The target was a bacterial cytoplasmic protein.

Target sequence: MNEAEQINFTVDRGNLYREESITDLKVASIRKMVPVTENGEEDPSRTPMFLGHTQIITPQGPLPLQARLMANNLQEAMDAFPGAMEQEMAKMIEQIRKMQEEEQKKQRDDSRIIVPGR

Starting minibinder sequence: SVRRRILRFMLRLLYDSMSNLEFQMRMVRRYIKRNPGKDREVAERLLSYAQRRYDAYAREARSVEKQL

This is the structural model for those sequences.
């Protein structure tokens, strides 16, 4: 029995992509996921995908914004990028507000005093 | 010189950071305009923080420029 075979990190050879990263070195990072065969050649039977990435700077550090860009080519991806990042930022802002409300509620609940000896 | 090339590289990084913060601030301002009152406290804190970081980078950039 081979223990390495029981802990198996087999590559899914039917689901390979070549990642192409394109950036303006300022705000935008666009990843094109090009489907490939197990030999690394382009696979025309599957459709490329585009992912957009940027980050926002917060007091807690950089937070990533990442979204799929609904695009068939790089020019469409670049056109879609600002709107997609704005939508992700809106979701992030809402999530931050909800976490702050939960934290403030927890702090008030924790500060309610257990009256000693009563 | 090597020193000047290093300083110009640092300056490029500072300007790139400032440009990223300008983009962030524009996104947050548009959010506030489209969503008056909603999540305003969070959005204003993000905007204020981005402005402070921008100003700090601008001060550092001016310092580097003086050394060139």
């Amino acid at each position: 029995m081979n223990e390495a075979e029981q802990i198996n990190f087999t590559v899914d050879r039917g689901n390979l992509y070549r990642e192409e990263s394109i950036t303006d070195l300022k705000v935008a990072s666009i990843r094109k996921m090009v489907p490939v065969t197990e030999n690394g050649e382009e696979d025309p039977s599957r459709t490329p995908m585009f992912l957009g990435h940027t980050q926002i700077i917060t007091p807690q550090g950089p937070l990533p914004l990442q979204a799929r860009l609904m695009a068939n080519n790089l020019q469409e991806a670049m056109d879609a990028f600002p709107g997609a990042m704005e939508q992700e930022m809106a979701k992030m802002i809402e999530q931050i507000r909800k976490m702050q409300e939960e934290e403030q509620k927890k702090q008030r609940d924790d500060s309610r005093i257990i009256v000693p000896g009563r | 010189s090597v020193r000047r090339r290093i300083l110009r590289f640092m300056l490029r990084l500072l300007y790139d950071s400032m440009s990223n913060l300008e983009f962030q601030m524009r996104m947050v301002r548009r959010y506030i305009k489209r969503n008056p009152g909603k999540d305003r406290e969070v959005a204003e804190r993000l905007l204020s923080y981005a402005q402070r970081r921008y100003d700090a980078y601008a001060r550092e950039a001016r310092s580097v420029e003086k050394q060139l």

None of these binders was made or assayed, and all structures and binding effects are predictions.

## Candidate 1

Met27Gln was predicted to weaken binding relative to the starting binder, which remained the parent sequence. Neither could be placed reliably on the target, so no contacts explained the difference.

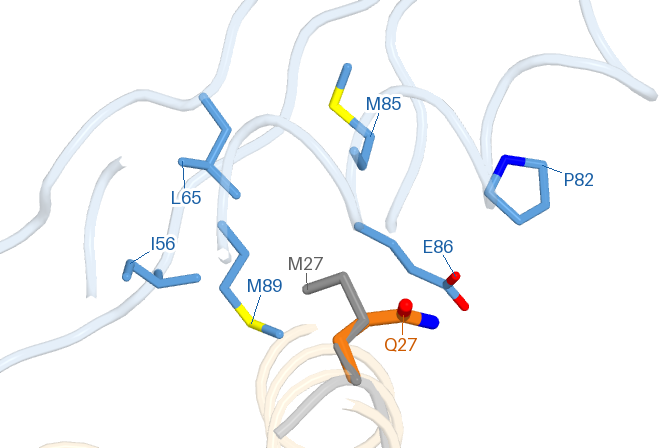
Met27Gln near target Met85, Glu86 and Met89, with the old side chain in gray, the new one in orange and target residues in blue. Only one of the repeated predictions is pictured each time, with dashes for its possible hydrogen bonds; the text goes by what most predictions agree on, which may be fewer bonds.

## Candidate 2

Asp16Ser/Gln24Leu/Arg34Val was expected to reduce affinity and was not kept. The binding mode remained uncertain, and the effects of the three changes could not be separated.

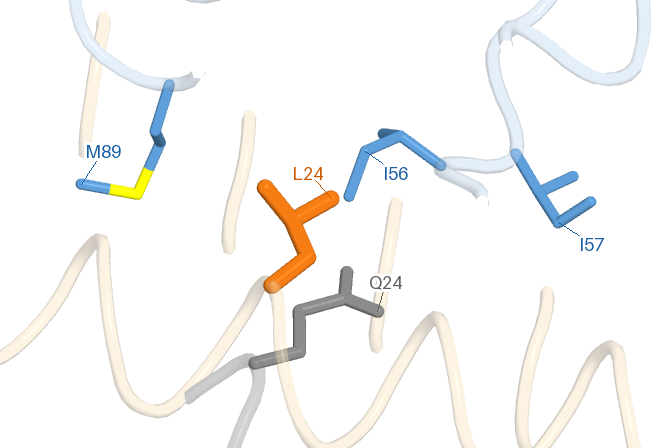
Gln24Leu with target Ile56, Ile57 and Met89.

## Candidate 3

Arg30Ser left predicted binding about the same, and the parent sequence was retained. Without a dependable model of either complex, no contacts could be assigned to either side chain.

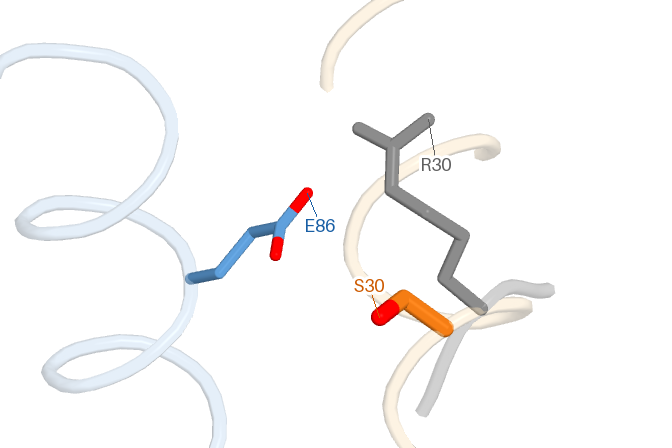
Arg30Ser with target Glu86.

## Candidate 4

Val28Leu was predicted to stabilize the complex and was carried forward. The binder now had a well-defined position on the target, with Leu28, in its first helix, resting against target Met89. Leucine reaches farther than valine and is more favorable in a helix, and either property may have helped seat the binder on this nonpolar side chain.

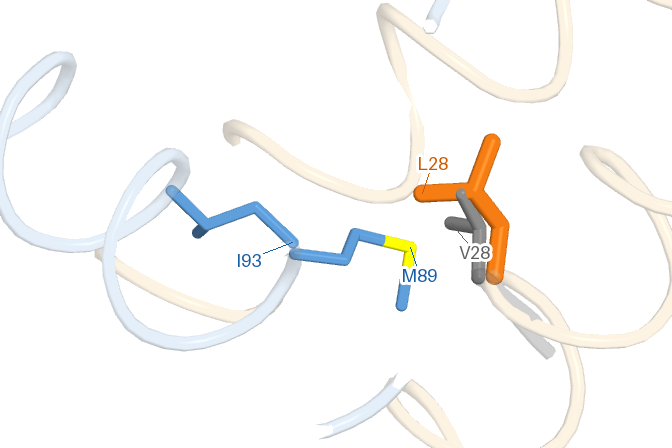
Val28Leu with target Met89 and Ile93.

## Candidate 5

With Asp39Asn, the binder was predicted to bind more tightly, and it became the parent sequence. Asp39, in the second helix, had lain against target Arg97 and formed a salt bridge with it, whereas Asn39 made a hydrogen bond to the same arginine. Binder Ser19 also lost its packing against target Lys26. A neutral amide apparently sufficed at position 39, although the contacts did not show why it was preferred.

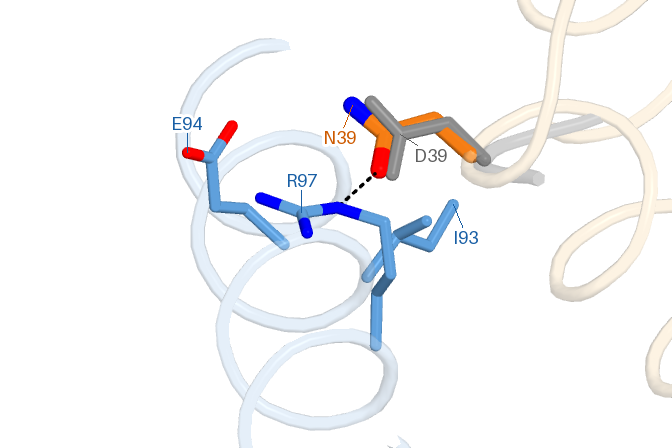
Asp39Asn with target Ile93, Glu94 and Arg97.

## Candidate 6

Leu46Glu was predicted to destabilize the complex and was discarded. Leu46, in the second helix, had packed against target Thr58, but glutamate only grazed target Ile57, Thr58, Pro59 and Ile96. A carboxylate was probably a poor match for these largely nonpolar surroundings.

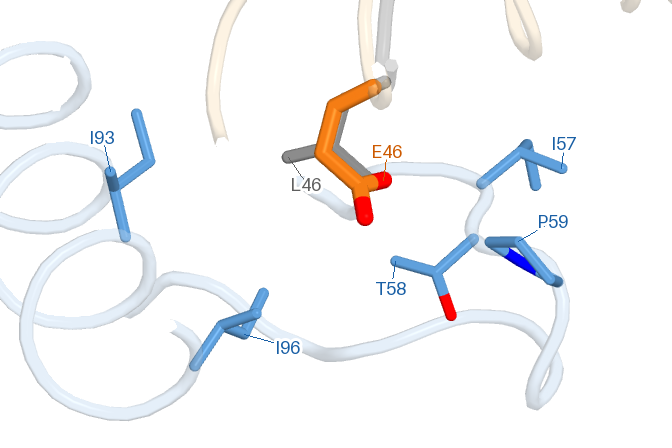
Leu46Glu with target Ile57, Thr58, Pro59 and Ile96.

## Candidate 7

Expected affinity was essentially unaltered by Ser19Asn, which was not adopted. In the first helix, Ser19 had made only marginal contact with target Lys26 and Val27, and asparagine merely brushed that lysine. The position appeared to lie at the edge of the interface.

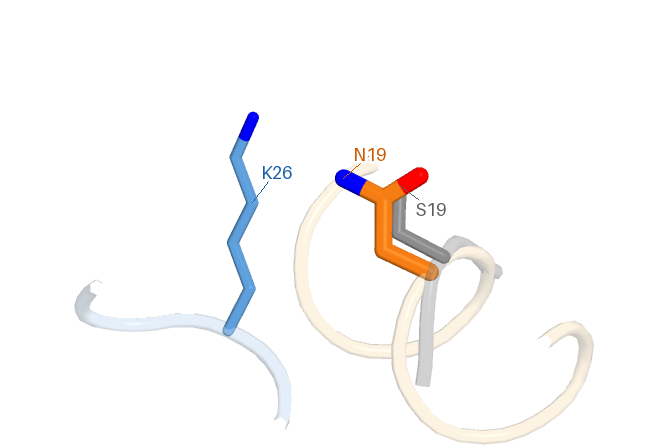
Ser19Asn with target Lys26.

## Candidate 8

The Tyr49Ala variant was predicted to bind more weakly, so tyrosine was retained. From the second helix, its ring had covered target Ile57, Thr58 and Pro59, of which alanine reached only the proline. The lost surface presumably outweighed new packing by binder Asp16 and Ser19 on the target loop containing Leu25 and Lys26.

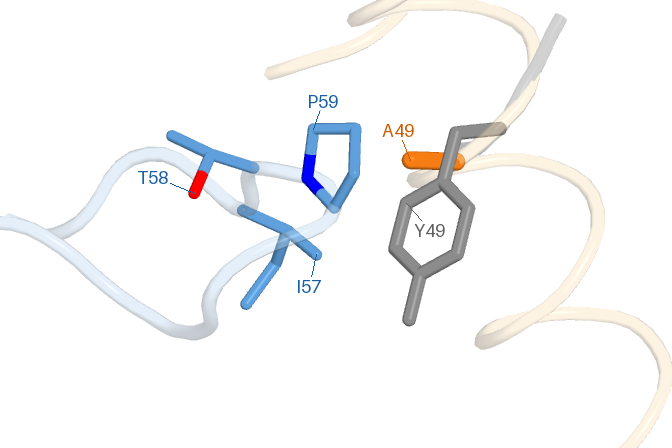
Tyr49Ala with target Ile57, Thr58 and Pro59.

## Candidate 9

Gln24Met was about as likely to bind as the parent sequence, by the model, and was not kept. Methionine preserved this first-helix position's packing against target Ile56 and Ile57 but could not replace the hydrogen bond to the Ile57 backbone. Binder Asn20 also lost its hydrogen bond to the backbone of target Lys26, while binder Ser19 gained contact with that residue. Nonpolar packing may have offset the missing bonds.

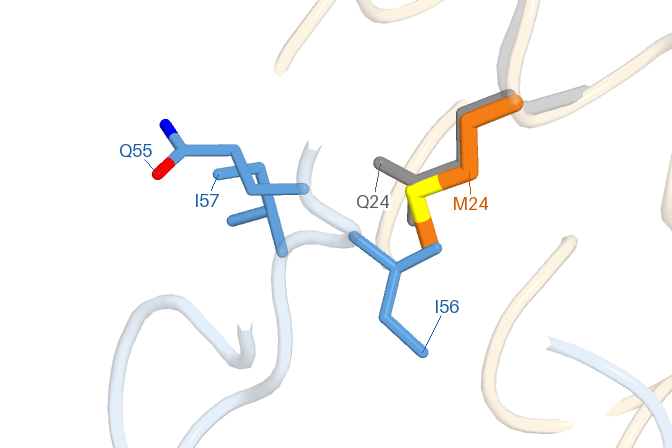
Gln24Met with target Gln55, Ile56 and Ile57.

## Candidate 10

Lys38Asn/Val42Gln/Arg53Phe made the design far less likely to bind, by the model, and was rejected. In the parent's second helix, Lys38 had contacted target Arg97 and formed a salt bridge with target Glu101, Val42 had sat against target Ile93, Ile96 and Arg97, and Arg53 had just reached target Ile57. The variant could no longer be positioned reliably. Loss of the salt bridge and a polar group at position 42 were plausible causes, but neither was isolated.

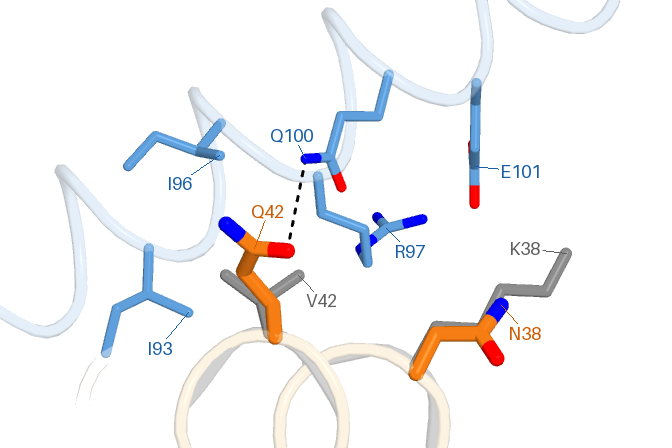
Val42Gln and Lys38Asn with target Ile93, Ile96, Arg97 and Glu101.

## Candidate 11

Asn20His was expected to enhance affinity and entered the parent sequence. Histidine kept the hydrogen bond from the first helix to the backbone of target Lys26, added one to the backbone of target Gln55, and packed against that glutamine. Its larger ring, with two polar nitrogens, seemed suited to bridging the target's loop and strand.

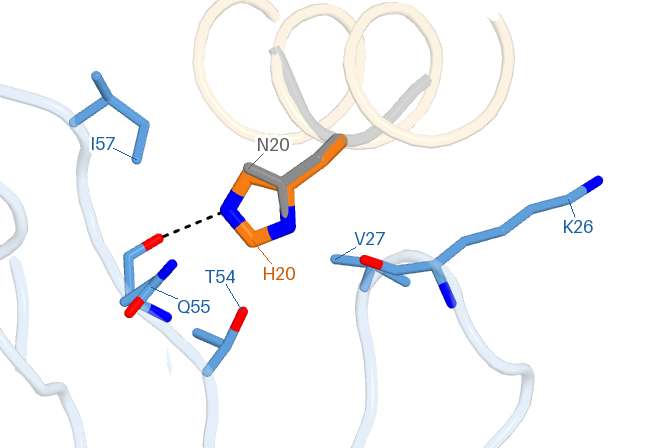
Asn20His with target Lys26, Val27, Thr54 and Gln55.

## Candidate 12

Asp16Met had no appreciable effect on predicted binding and was set aside. Contact from this first-helix position shifted from target Lys26 to target Leu25, while binder Ser19 settled against the lysine. The exchange appeared to be roughly even.

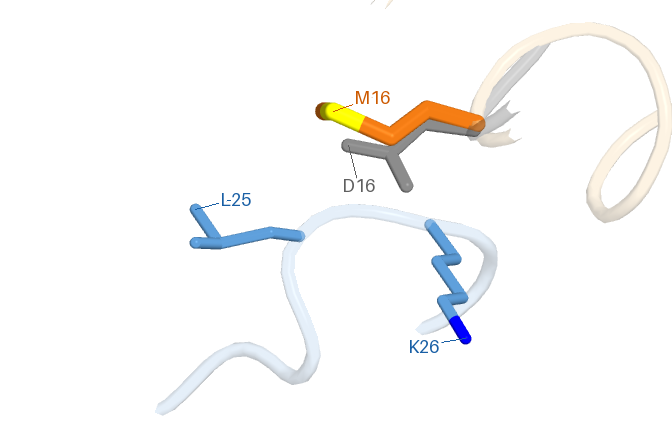
Asp16Met with target Leu25 and Lys26.

## Candidate 13

Tyr31Trp was predicted to destabilize the complex severely and was dropped. Both rings, projecting from the first helix, lay against target Met89, Ala90 and Ile93, so the contacts did not account for the loss. The bulkier indole may have fitted poorly against the target helix.

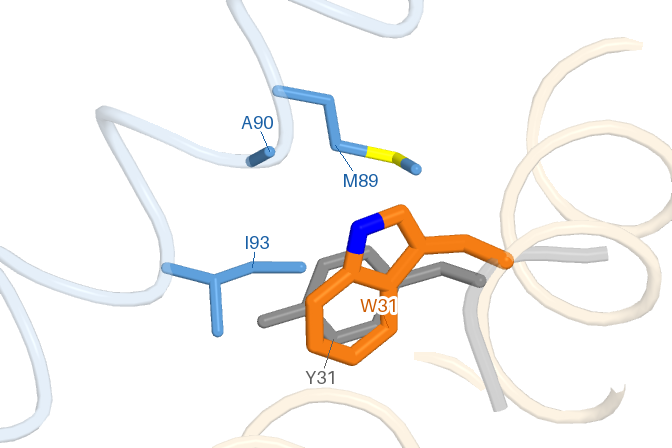
Tyr31Trp with target Met89, Ala90 and Ile93.

## Candidate 14

The Asp16Asn/Arg26Gly/Val42Ile variant was predicted to bind more tightly and became the parent sequence. Asn16 stayed against target Lys26 and added a hydrogen bond to the backbone of target Leu25. Ile42 kept valine's contacts with target Ile93, Ile96 and Arg97 and extended to Gln100, while position 26 had no persistent target contact before or after. Elsewhere, binder Phe23 gained packing against target Pro82 and Met85, and binder Arg45 lost a hydrogen bond to target Gln100. The new backbone bond and fuller packing may both have contributed, but no single change could be credited.

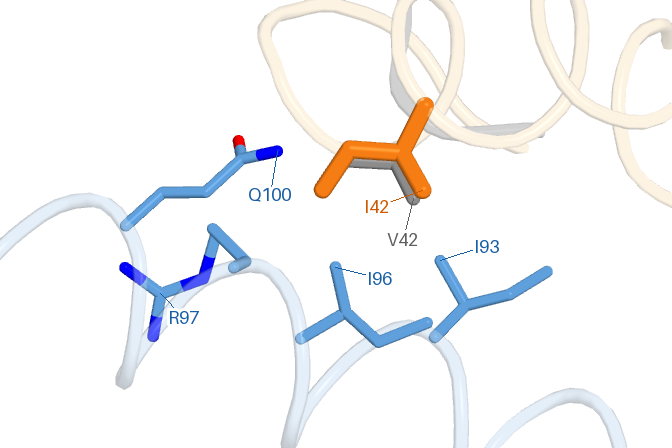
Val42Ile with target Ile93, Ile96, Arg97 and Gln100.

## Candidate 15

Ile42Met was expected to reduce affinity, and isoleucine stayed. Methionine still met target Ile93 and Ile96 but lost contact with Arg97 and Gln100. A compact, branched side chain probably filled this part of the target helix better than a flexible, linear one.

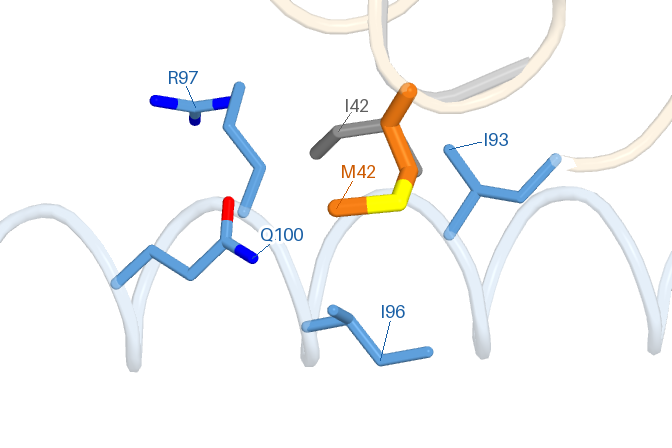
Ile42Met with target Ile93, Ile96, Arg97 and Gln100.

## Candidate 16

For Leu28Tyr/Lys38Leu/Ile42Val, much weaker binding was predicted, and the parent sequence stood. Tyr28 contacted target Met89 as leucine had. Leu38 remained against target Arg97 but lacked lysine's hydrogen bond to target Gln104, and Val42 no longer reached target Gln100. Binder His20 gained contact with target Val27. Crowding at position 28 or the second-helix losses could have been responsible, but their shares were unresolved.

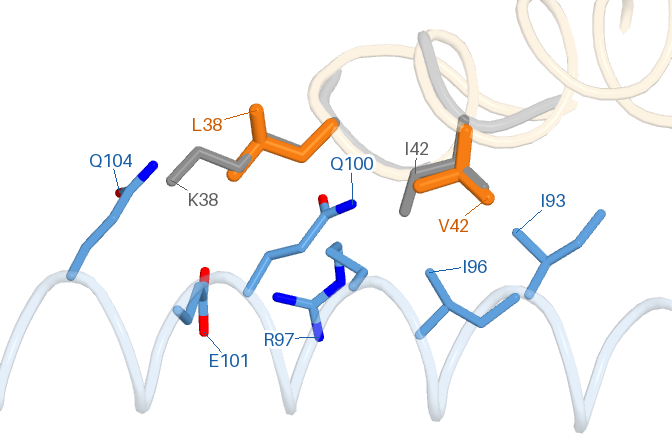
Ile42Val and Lys38Leu with target Ile93, Ile96, Arg97, Gln100 and Gln104.

## Candidate 17

Phe23Val/Gln24Ile/Tyr49Arg was expected to reduce affinity sharply and was not kept. Phe23, in the first helix, had spanned target Val27, Phe81, Pro82 and Met85, of which valine retained only Val27. Ile24 still met target Ile56 but lost both the packing and the backbone hydrogen bond at Ile57. Arg49 kept tyrosine's partners, and binder His20 gained contacts with target Lys26 and Val27 and a hydrogen bond to Thr54. Removing the phenylalanine ring from its hydrophobic patch may have been costly, although that change was never examined alone.

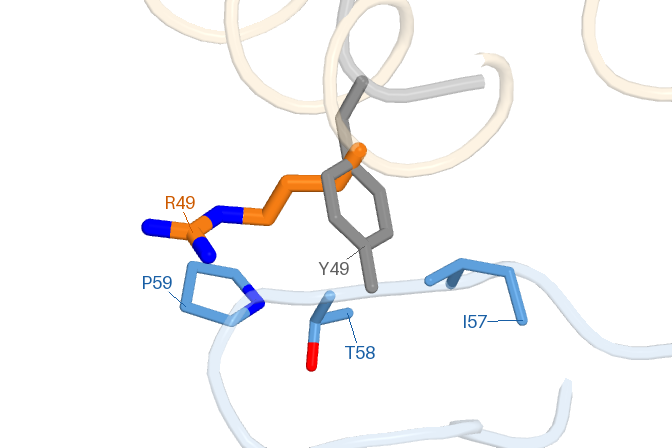
Tyr49Arg with target Ile57, Thr58 and Pro59.

## Candidate 18

Leu46Phe was predicted to leave the stability of the complex about the same, and leucine was retained. Phenylalanine kept the contact with target Thr58 and also reached target Ile56, Pro59 and Ile96. The site seemed to tolerate a larger nonpolar group without benefiting from it.

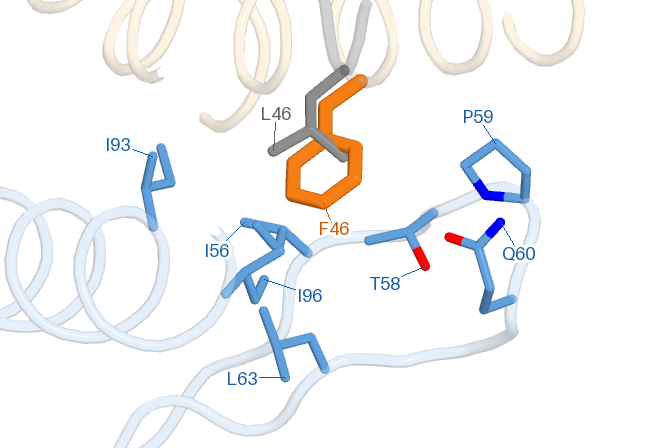
Leu46Phe with target Ile56, Thr58, Pro59 and Ile96.

## Final design and target preferences

Candidate 14 was the best design overall. It carried Asp16Asn/Asn20His/Arg26Gly/Val28Leu/Asp39Asn/Val42Ile, had a confidently modelled interface, and was predicted to bind far more tightly than the starting binder.

Final sequence: SVRRRILRFMLRLLYNSMSHLEFQMGMLRRYIKRNPGKNREIAERLLSYAQRRYDAYAREARSVEKQL

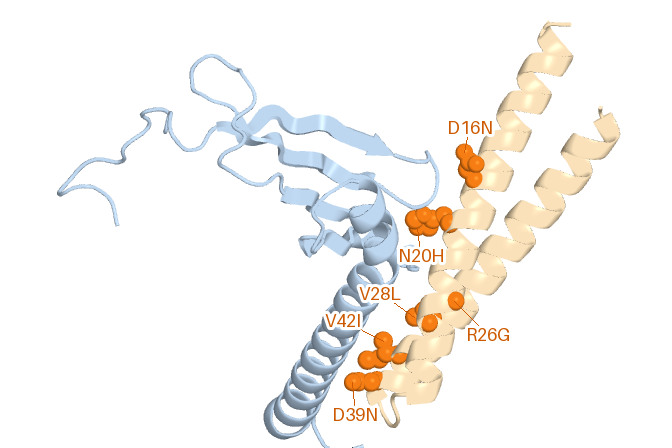
The final complex, with the target in pale blue, the binder in pale orange and side chains that differ from the start as orange spheres.

The predictions favored a binder with a closely fitted nonpolar face. On the first helix, Phe23 covered target Val27, Phe81, Pro82 and Met85, while binder Met27, Leu28 and Tyr31 gathered around target Met89. On the second, branched Ile42 lay along target Ile93, Ile96, Arg97 and Gln100. Leucine or phenylalanine at binder position 46 and tyrosine at 49 suited the target segment from Ile57 to Pro59.

Around this face, the favored polar groups were His20, bonded to the backbone of target Lys26 and Gln55, and Asn39, bonded to target Glu94 and Arg97. Binder Asn16, Gln24, Arg30 and Lys38 also made polar contacts, but their individual value was less certain, and methionine served about equally well at position 24.

The predictions disfavored polar or charged replacements in the nonpolar face (glutamine at 27, glutamate at 46), truncation to alanine at 49, and hydrophobic residues of a different shape (tryptophan at 31, methionine at 42). They also argued for caution in shrinking position 23, enlarging 28 beyond leucine or replacing Lys38, although these changes were seen only in combinations.